The target is a bacterial addiction module toxin of the HicA family. The site in question is a short loop between two strands, together with the neighbouring strand and helix surfaces, and the binder is an antibody Fv.

Target sequence: MPKLPHLSGAAVVKALEKLGFVKVRQSGSHVIMRRGSKGCVVPMHGEVKVGTLAGLLRQADISPDEFIAVL

Starting Fv: VH: QVQLVQSGAEVKKPGASVKVSCKASGYTFTSYAINWMRQAPGQGLEWMGWINPNGGYAKYADKFQGRVTFTLDTSISTAYMELSRLRSDDTAVYYCARAGRLSYSLDYWGQGTLVTVSS VL: DVVMTQSPLSLPVTLGQPASISCRSSQSLVGTFGDTDLHWYLQKPGQSPQLLIYKVSNRASGVPDRFSGSGSGTDFTLKISRVEAEDVGVYYCMQTYSTLYTFGQGTKLEIK

Folding the sequences together gives this model.
Amino acid sequence: MPKLPHLSGAAVVKALEKLGFVKVRQSGSHVIMRRGSKGCVVPMHGEVKVGTLAGLLRQADISPDEFIAVL
Amino acid sequence: QVQLVQSGAEVKKPGASVKVSCKASGYTFTSYAINWMRQAPGQGLEWMGWINPNGGYAKYADKFQGRVTFTLDTSISTAYMELSRLRSDDTAVYYCARAGRLSYSLDYWGQGTLVTVSS
Amino acid sequence: DVVMTQSPLSLPVTLGQPASISCRSSQSLVGTFGDTDLHWYLQKPGQSPQLLIYKVSNRASGVPDRFSGSGSGTDFTLKISRVEAEDVGVYYCMQTYSTLYTFGQGTKLEIK
Repeated sequence: MPKLPHLSGAAVVKALEKLGFVKVRQSGSHVIMRRGSKGCVVPMHGEVKVGTLAGLLRQADISPDEFIAVL
Repeated sequence: QVQLVQSGAEVKKPGASVKVSCKASGYTFTSYAINWMRQAPGQGLEWMGWINPNGGYAKYADKFQGRVTFTLDTSISTAYMELSRLRSDDTAVYYCARAGRLSYSLDYWGQGTLVTVSS
Repeated sequence: DVVMTQSPLSLPVTLGQPASISCRSSQSLVGTFGDTDLHWYLQKPGQSPQLLIYKVSNRASGVPDRFSGSGSGTDFTLKISRVEAEDVGVYYCMQTYSTLYTFGQGTKLEIK
């Protein structure tokens, strides 16, 4: 049963880049990531809460299984 | 200048597999996704899927899920498409193309590889 | 799946006259940040497809300004202000909004 891990914002960005997302800008403590017309906002602090990670993956149209596969 | 060069034409029997290569040059291979398309004789373009050379994540069109596999050799900047359990309606020209980083439009295309499946 | 429907499928045109190709999507292609993921390609006889227009209206490098794209939401148009002999081929629209990309059926442009 896959569970979302505790990750830093930087680790989330790197995983999304493996899934084809591009960092398009940083706005304060947040990084905006895009893949085509889809995107999400990643908080860039030391640990992203699991609920926040689940939410940004839904915004980006990425399943937990797809995300975990590139970790 | 960006270039995608594909492997040569193939003739296959039904039930076999084919593996088409796509060698990239003139850009940072790991920075751009590679898409695969095919075109049956006299027909339109059909998208098969894409692979991100940074990490190897691939997405496949539903029609090809389970029959197609995309792979990479990043040391020689080459992408591969393998299609298994071939049948006569897989006869087509197969194309690779690079997706633009932000636009995701297909900005550079390979020359195409004809795969003929005949009994 | 997002269905892309082109019209006409066959387009005979007199040299020097304008041409217009329609592409319609089964759902809106407007993304989270306002971008619209609709692109146009030309496949000249015997050649690989080439990118003409990306994100509705942006001409790719080297594409003459007689080509223009427009549209919104679900309805898109490619226009050629004056058709030249080198414009012969099949034109495809493509969406990259969905995680599963799709092409239109193609529009074959011929000089009559």

Nothing here is measured in the lab: both the structures and the binding effects are computed. Numbering runs sequentially along each chain rather than following an antibody scheme. Binder residues carry a VH or VL label, and unlabelled residues are the target's. Each variant is made from, and compared with, the best design so far, which I call the incumbent.

## Variant 1: VL Y97M and T99R

In CDR-L3, VL Tyr97 rests against Lys38, while VL Thr99 only grazes Arg35 and Asp61. Swapped into the starting design, Y97M and T99R boost predicted binding, and this variant becomes the incumbent.

VL Met97 keeps the Lys38 contact, VL Arg99 forms a salt bridge with Glu66, and VL Asp37 picks up Gly36. A long cationic side chain reaching an acidic patch is a plausible explanation, although the two mutations are not tested separately.

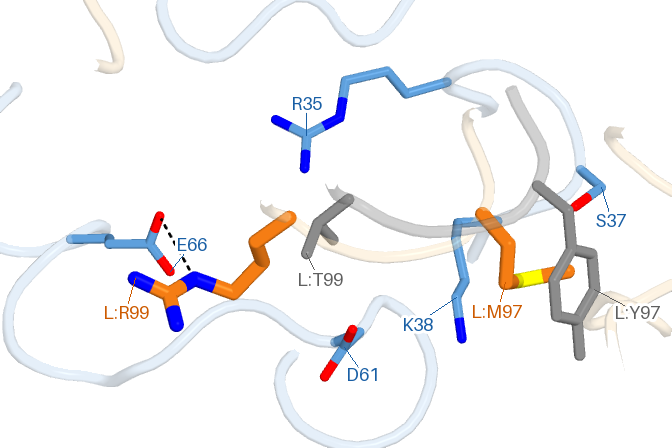
VL T99R and Y97M near Arg35, Lys38, Asp61 and Glu66, with old side chains in gray, new ones in orange and target residues in blue. These views use one predicted model apiece and draw its polar contacts as dashes; only those that persist from model to model count as bonds in the text.

## Variant 2: VH W50Q and VL G31L

VH Trp50 lightly brushes Leu19 and Arg35, and VL Gly31 just reaches Ser37. If we introduce W50Q and G31L, the prediction is much looser binding, so the incumbent stays.

The model finds no reliable placement for this Fv, leaving no new contacts to read. Losing a large aromatic could undermine the binding surface, and replacing glycine could distort CDR-L1, but both are guesses.

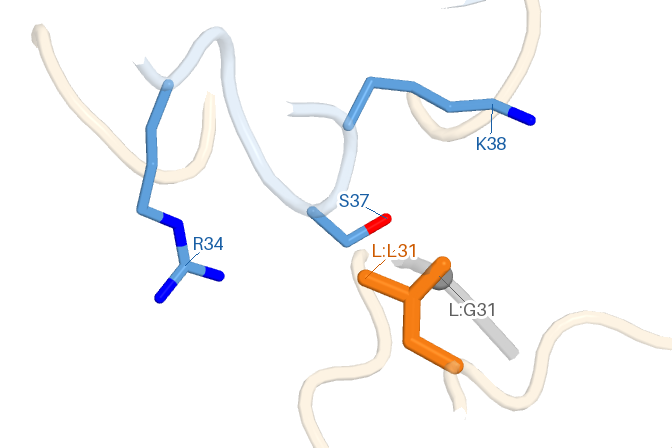
VL G31L near Arg34, Ser37 and Lys38, with the variant laid onto the earlier design's pose.

## Variant 3: VL G31E and D37E

VL Asp37 lies against Gly36 and Ser37, hydrogen bonding to both the backbone and side chain of that serine, which VL Gly31 also skims. The G31E/D37E variant is predicted to bind far less strongly and is dropped.

Its bound geometry is too uncertain to interpret. Glutamate keeps aspartate's charge but adds a methylene, which may spoil a close fit against the target loop. The glycine replacement could equally be responsible.

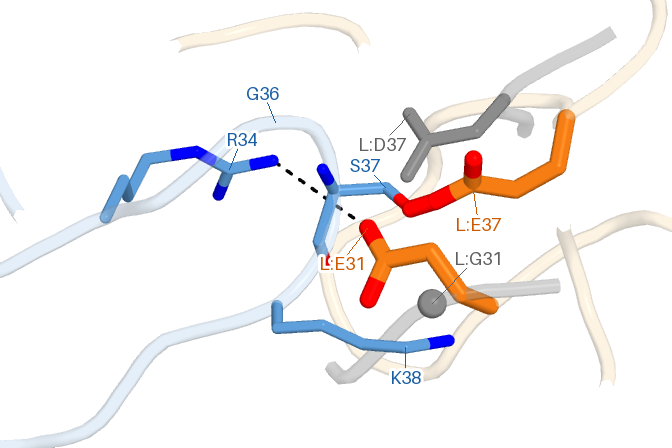
VL D37E and G31E beside Arg34, Gly36, Ser37 and Lys38.

## Variant 4: VH Y57N and VL D35N

VH Tyr57 covers Leu19 and Val70 and hydrogen bonds to Glu66. VL Asp35 pairs with Arg34 and touches Ser37. Predicted binding with Y57N and D35N worsens sharply, and neither is kept.

No dependable complex emerges. On chemistry alone, the pair removes both a ring from a hydrophobic patch and the charge behind a salt bridge, and either loss could matter.

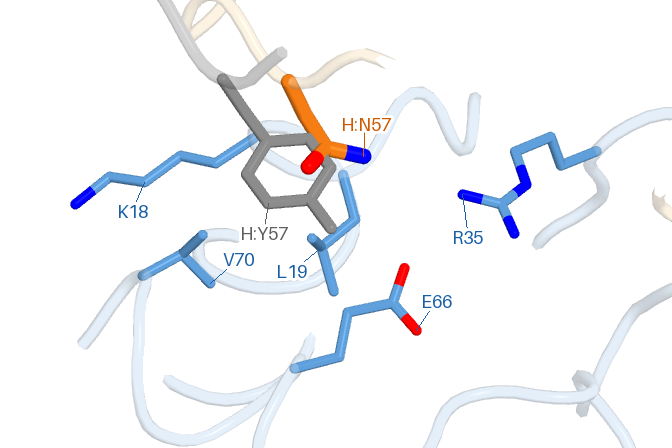
VH Y57N with Lys18, Leu19, Arg35, Glu66 and Val70.

## Variant 5: VH Y57G and Y104N

Here VH Tyr57, with its contacts to Leu19, Val70 and Glu66, changes along with VH Tyr104, which leans on Arg35. Relative to the incumbent, Y57G and Y104N make the modelled interaction weaker, so both tyrosines stay.

VH Gly57 hardly reaches Lys18 and Val70, and VH Asn104 sits against Gly36 instead of Arg35. Reduced nonpolar packing at one or both positions is the likely cost.

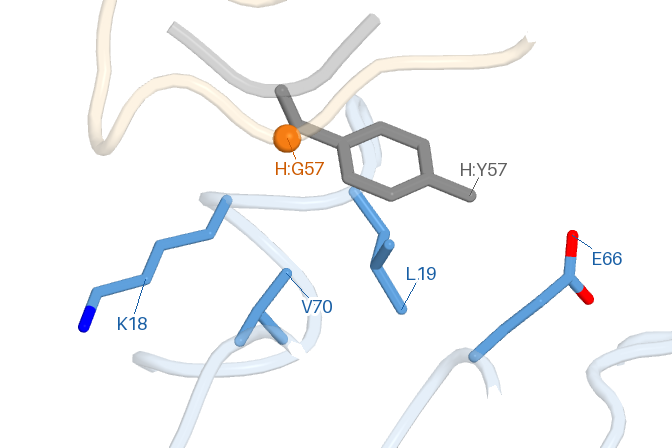
VH Y57G with Lys18, Leu19, Glu66 and Val70.

## Variant 6: VL D37G and K55Q

VL Asp37 holds Ser37 through hydrogen bonds, while VL Lys55 puts a positive charge close to Arg34. The D37G/K55Q variant is expected to roughly keep the incumbent's affinity and does not replace it.

VL Gly37 hydrogen bonds to Ser37 through its backbone, and VL Gln55 scarcely meets Arg34. VH Leu102 gains a backbone hydrogen bond with Gly36, while VL Asp35 loses touch with Ser37. Relief of charge repulsion may offset the missing aspartate, or both mutations may simply be mild.

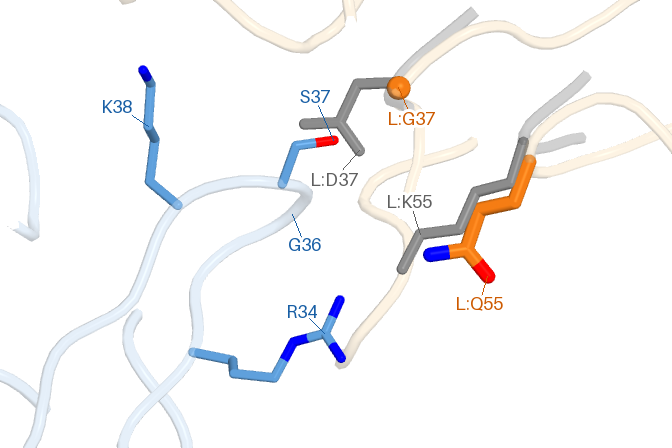
VL D37G and K55Q around Arg34, Gly36, Ser37 and Lys38.

## Variant 7: VH Y32H and VL M97F

VH Tyr32 has no consistent contact with the target, and VL Met97 lies against Lys38. Swapped into the incumbent, Y32H and M97F boost computed binding, and both are carried forward.

VL Phe97 still contacts Lys38 and adds a backbone hydrogen bond to it, while VH His32 has no steady target partner. VH Leu102 gains a backbone bond with Gly36, though VL Thr32 loses contacts with Lys38 and Gly39, and VL Asp37 with Gly36. A ring may support the lysine's aliphatic stem better than methionine does, but an indirect contribution from the histidine remains possible.

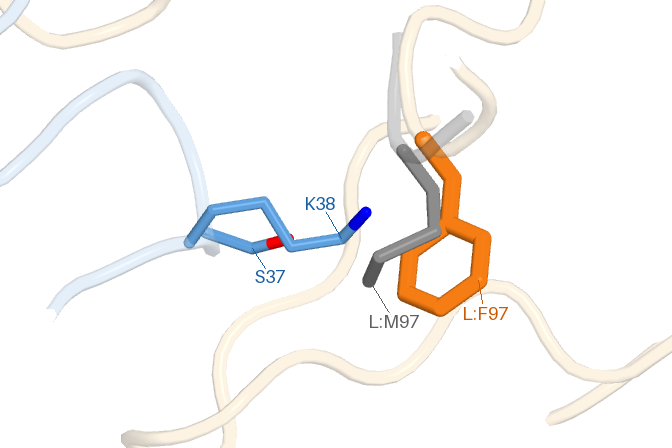
VL M97F next to Ser37 and Lys38.

## Variant 8: VH Y104L

VH Tyr104, in CDR-H3, rests on Arg35. If we introduce Y104L alone, what we see in the model is tighter binding, giving a new incumbent.

VH Leu104 contacts both Arg35 and Gly36. Around it, VH Trp50 settles against Arg35, VH Leu102 reaches Val24, VL Tyr101 hydrogen bonds to Arg35, and VL Lys55 is no longer close to Arg34. The gain belongs to this one mutation, probably because a more compact hydrophobic side chain lets the neighbouring loops seat better.

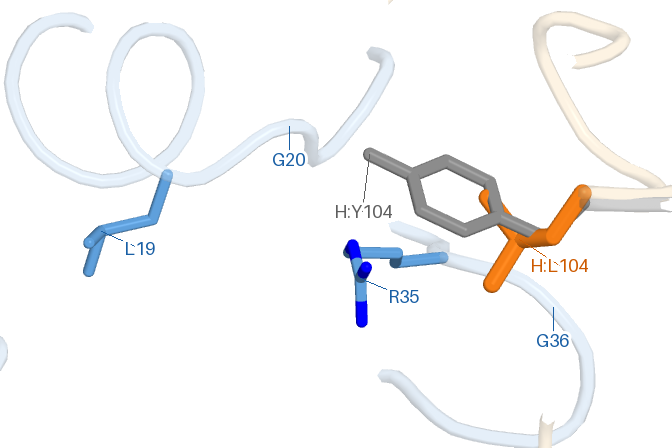
VH Y104L with Leu19, Gly20, Arg35 and Gly36.

## Variant 9: VH Y57F and VL G31F

In the current incumbent, VH Tyr57 covers Leu19 and Val70, and VL Gly31 grazes Ser37. The Y57F/G31F variant is predicted to bind much less strongly and is set aside.

VH Phe57 keeps Leu19 but loses Val70. VL Phe31 meets Arg34 and Gly39, and VL Phe33 reaches Ile32. These contacts do not explain so large a drop. Strain in CDR-L1 and the missing hydroxyl are both candidates.

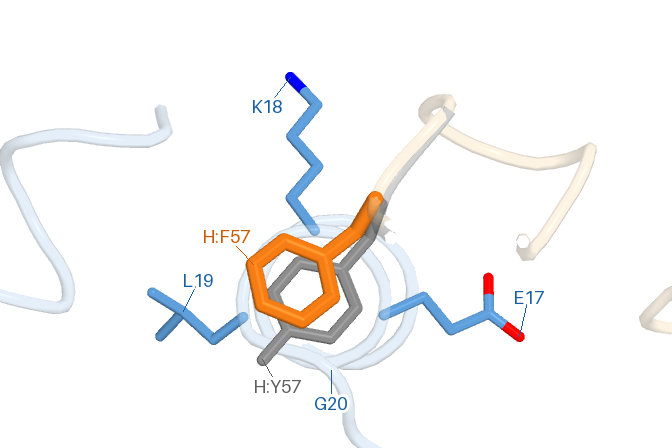
VH Y57F near Glu17, Lys18, Leu19 and Gly20, with the old binder laid onto the new pose.

## Variant 10: VH Y57N and L104V

VH Tyr57 spans Leu19 and Val70, and VH Leu104 spans Arg35 and Gly36. Modelled binding with Y57N and L104V worsens greatly, so the incumbent stands.

VH Asn57 retains only Val70, VH Val104 retains only Arg35, and VH Leu102 comes away from Val24. Both replacements are shorter and probably leave the surface underpacked, though their shares of the loss are unknown.

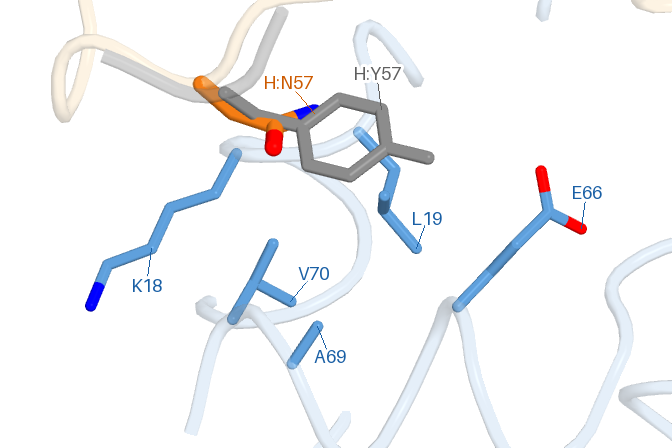
VH Y57N among Lys18, Leu19, Glu66, Ala69 and Val70.

## Variant 11: VH N54W and VL R99H

VH Asn54 makes only glancing contact with Glu17 and Lys18. VL Arg99 by now forms salt bridges with both Asp61 and Glu66, plus a hydrogen bond to the Asp61 backbone. Relative to the incumbent, N54W and R99H make the predicted interaction weaker, and neither is adopted.

VH Trp54 lies against Glu17, but VL His99 makes no lasting contact, and VL Lys55 is again near Arg34. Histidine is shorter than arginine and mostly neutral, so losing the acidic patch is a reasonable explanation, though the tryptophan may contribute.

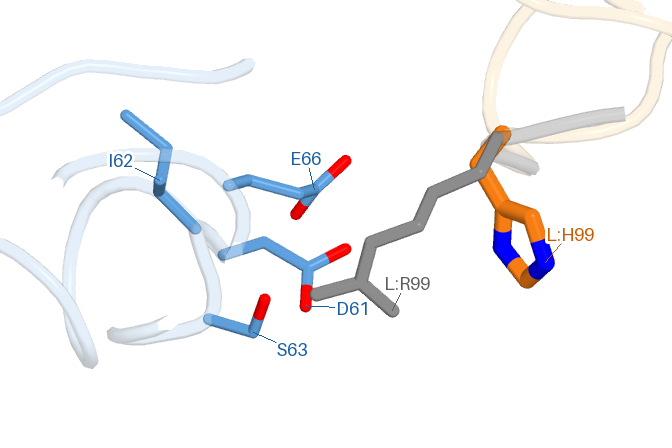
VL R99H with Asp61, Ile62, Ser63 and Glu66.

## Variant 12: VL F97Y

VL Phe97 sits against Lys38 and hydrogen bonds to it through the backbone. The F97Y variant, which restores the starting residue, is expected to keep about the same affinity, so the incumbent is unchanged.

VL Tyr97 makes the same two interactions. The hydroxyl appears to matter little, and either ring serves.

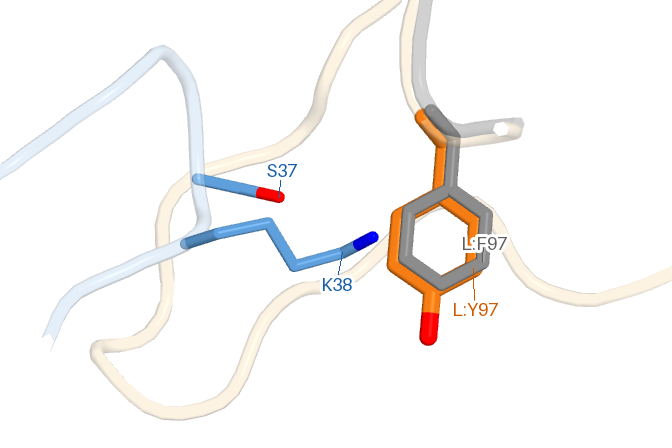
VL F97Y beside Ser37 and Lys38.

## Variant 13: VL R99Y and Y101W

VL Arg99 bridges Asp61 and Glu66, and VL Tyr101 hydrogen bonds to Arg35. Swapped into the incumbent, R99Y and Y101W impair predicted binding and are discarded.

VL Tyr99 rests on Arg35 instead of the acids, and VL Trp101 only skims Arg35. VH Leu102 loses Val24, and VL Lys55 comes close to Arg34. Aromatic bulk seems a poor substitute for these polar interactions, with the usual caveat about paired mutations.

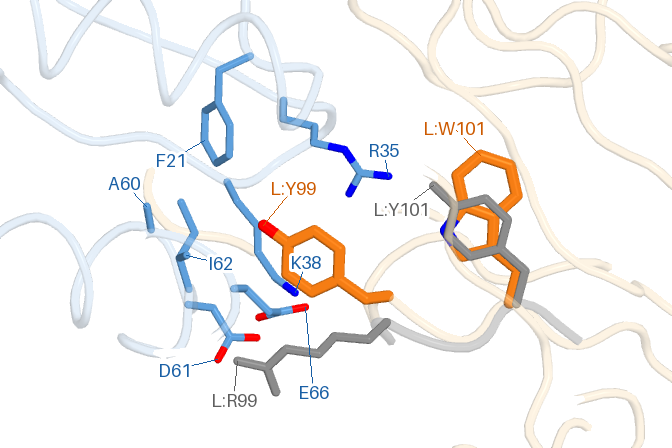
VL R99Y and Y101W with Arg35, Lys38, Asp61 and Glu66.

## Variant 14: VL F33Q

VL Phe33, in CDR-L1, lies across Arg34 and Gly39. If we introduce F33Q, the model shows essentially steady binding, and the incumbent keeps its place.

VL Gln33 retains both contacts, adds Ser37 and Lys38, and forms a backbone-to-backbone hydrogen bond with Ser37. These additions may compensate for the lost ring, so the position apparently need not be aromatic.

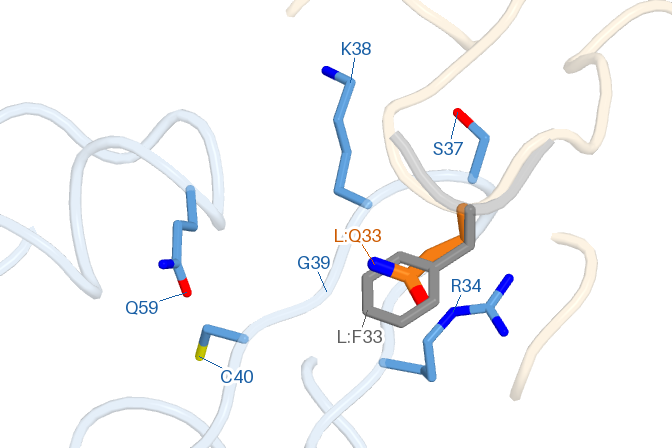
VL F33Q alongside Arg34, Ser37, Lys38 and Gly39.

## Variant 15: VL D37Y

VL Asp37 fits against Ser37, bonding to its backbone and hydroxyl. The D37Y variant is predicted to bind far less strongly and is rejected.

VL Tyr37 hydrogen bonds to Arg34 and the Gly36 backbone and touches Gly36 and Ser37. However, the original bonds to Ser37 disappear, VL Asp35 loses that serine, and VL Phe97 shifts from Lys38 to Ser37. The large ring probably pushes the target loop out of register. A size limit also fits the paired variants, where glycine is tolerated and glutamate accompanies a large predicted loss.

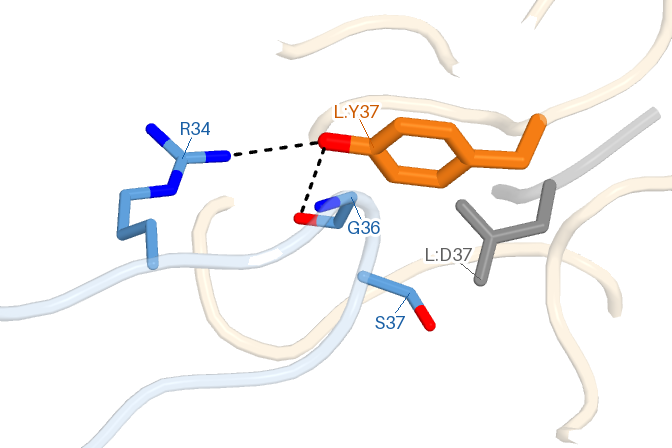
VL D37Y with Arg34, Gly36 and Ser37.

## Variant 16: VH N52D and N54E

VH Asn52 hydrogen bonds to the backbone of Glu17 and Lys18, which VH Asn54 only brushes. Computed binding with N52D and N54E worsens steeply, and the incumbent remains.

VH Asp52 loses those bonds and VH Glu54 leans on Lys18. Elsewhere, VH Tyr57 gains contact with Glu66 and VH Leu102 loses Val24. Asparagine's amide can donate hydrogen bonds to backbone carbonyls, whereas a carboxylate cannot. That may explain the drop, as may placing two negative charges near Glu17.

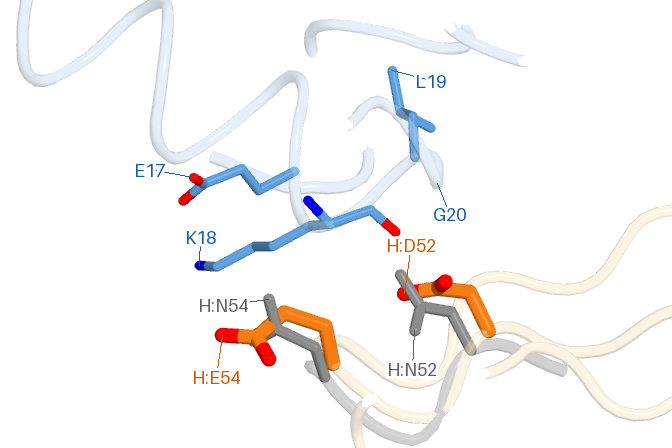
VH N52D and N54E by Glu17, Lys18, Leu19 and Gly20.

## The best design and what the target wants

Variant 8 is the overall best, with far better predicted binding than the start and a confidently modelled interface. Its net mutations are VH Y32H and Y104L, and VL Y97F and T99R.

Final Fv: VH: QVQLVQSGAEVKKPGASVKVSCKASGYTFTSHAINWMRQAPGQGLEWMGWINPNGGYAKYADKFQGRVTFTLDTSISTAYMELSRLRSDDTAVYYCARAGRLSLSLDYWGQGTLVTVSS VL: DVVMTQSPLSLPVTLGQPASISCRSSQSLVGTFGDTDLHWYLQKPGQSPQLLIYKVSNRASGVPDRFSGSGSGTDFTLKISRVEAEDVGVYYCMQTFSRLYTFGQGTKLEIK

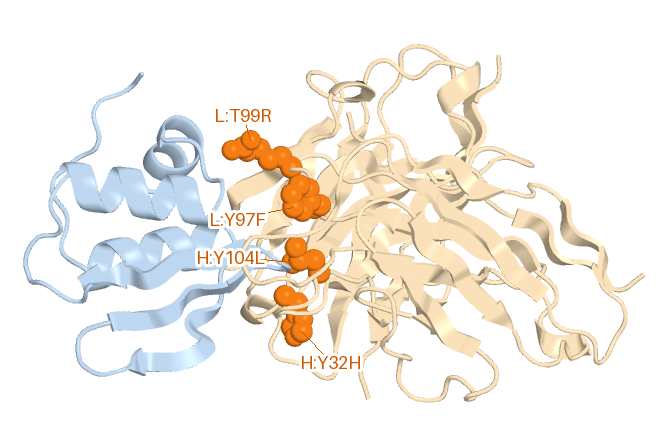
The final complex, with the target in pale blue, the binder in pale orange and side chains that differ from the start as orange spheres.

The predictions favor a close fit around the target segment from Arg34 to Gly39. The clearest evidence, from single mutations, supports leucine over tyrosine at VH 104 and aspartate over tyrosine at VL 37. Around them, VL Asp35 pairs with Arg34, VH Trp50 and VL Tyr101 engage Arg35, and either phenylalanine or tyrosine at VL 97 supports Lys38. VH Leu102 links Gly36 to the Val22/Val24 surface, while VL 33 accepts phenylalanine or glutamine.

On the flanks, where the evidence comes from paired mutations, the predictions favor arginine at VL 99 for Asp61 and Glu66, tyrosine at VH 57 over Leu19 and Val70, and a hydrogen bond donor at VH 52 for the Glu17/Lys18 backbone. They argue against bulk at VL 37, acids at VH 52 and 54 together, and, less certainly, any replacement of VL Gly31. Extra contacts alone are a poor guide, since several variants gain some and still lose predicted affinity.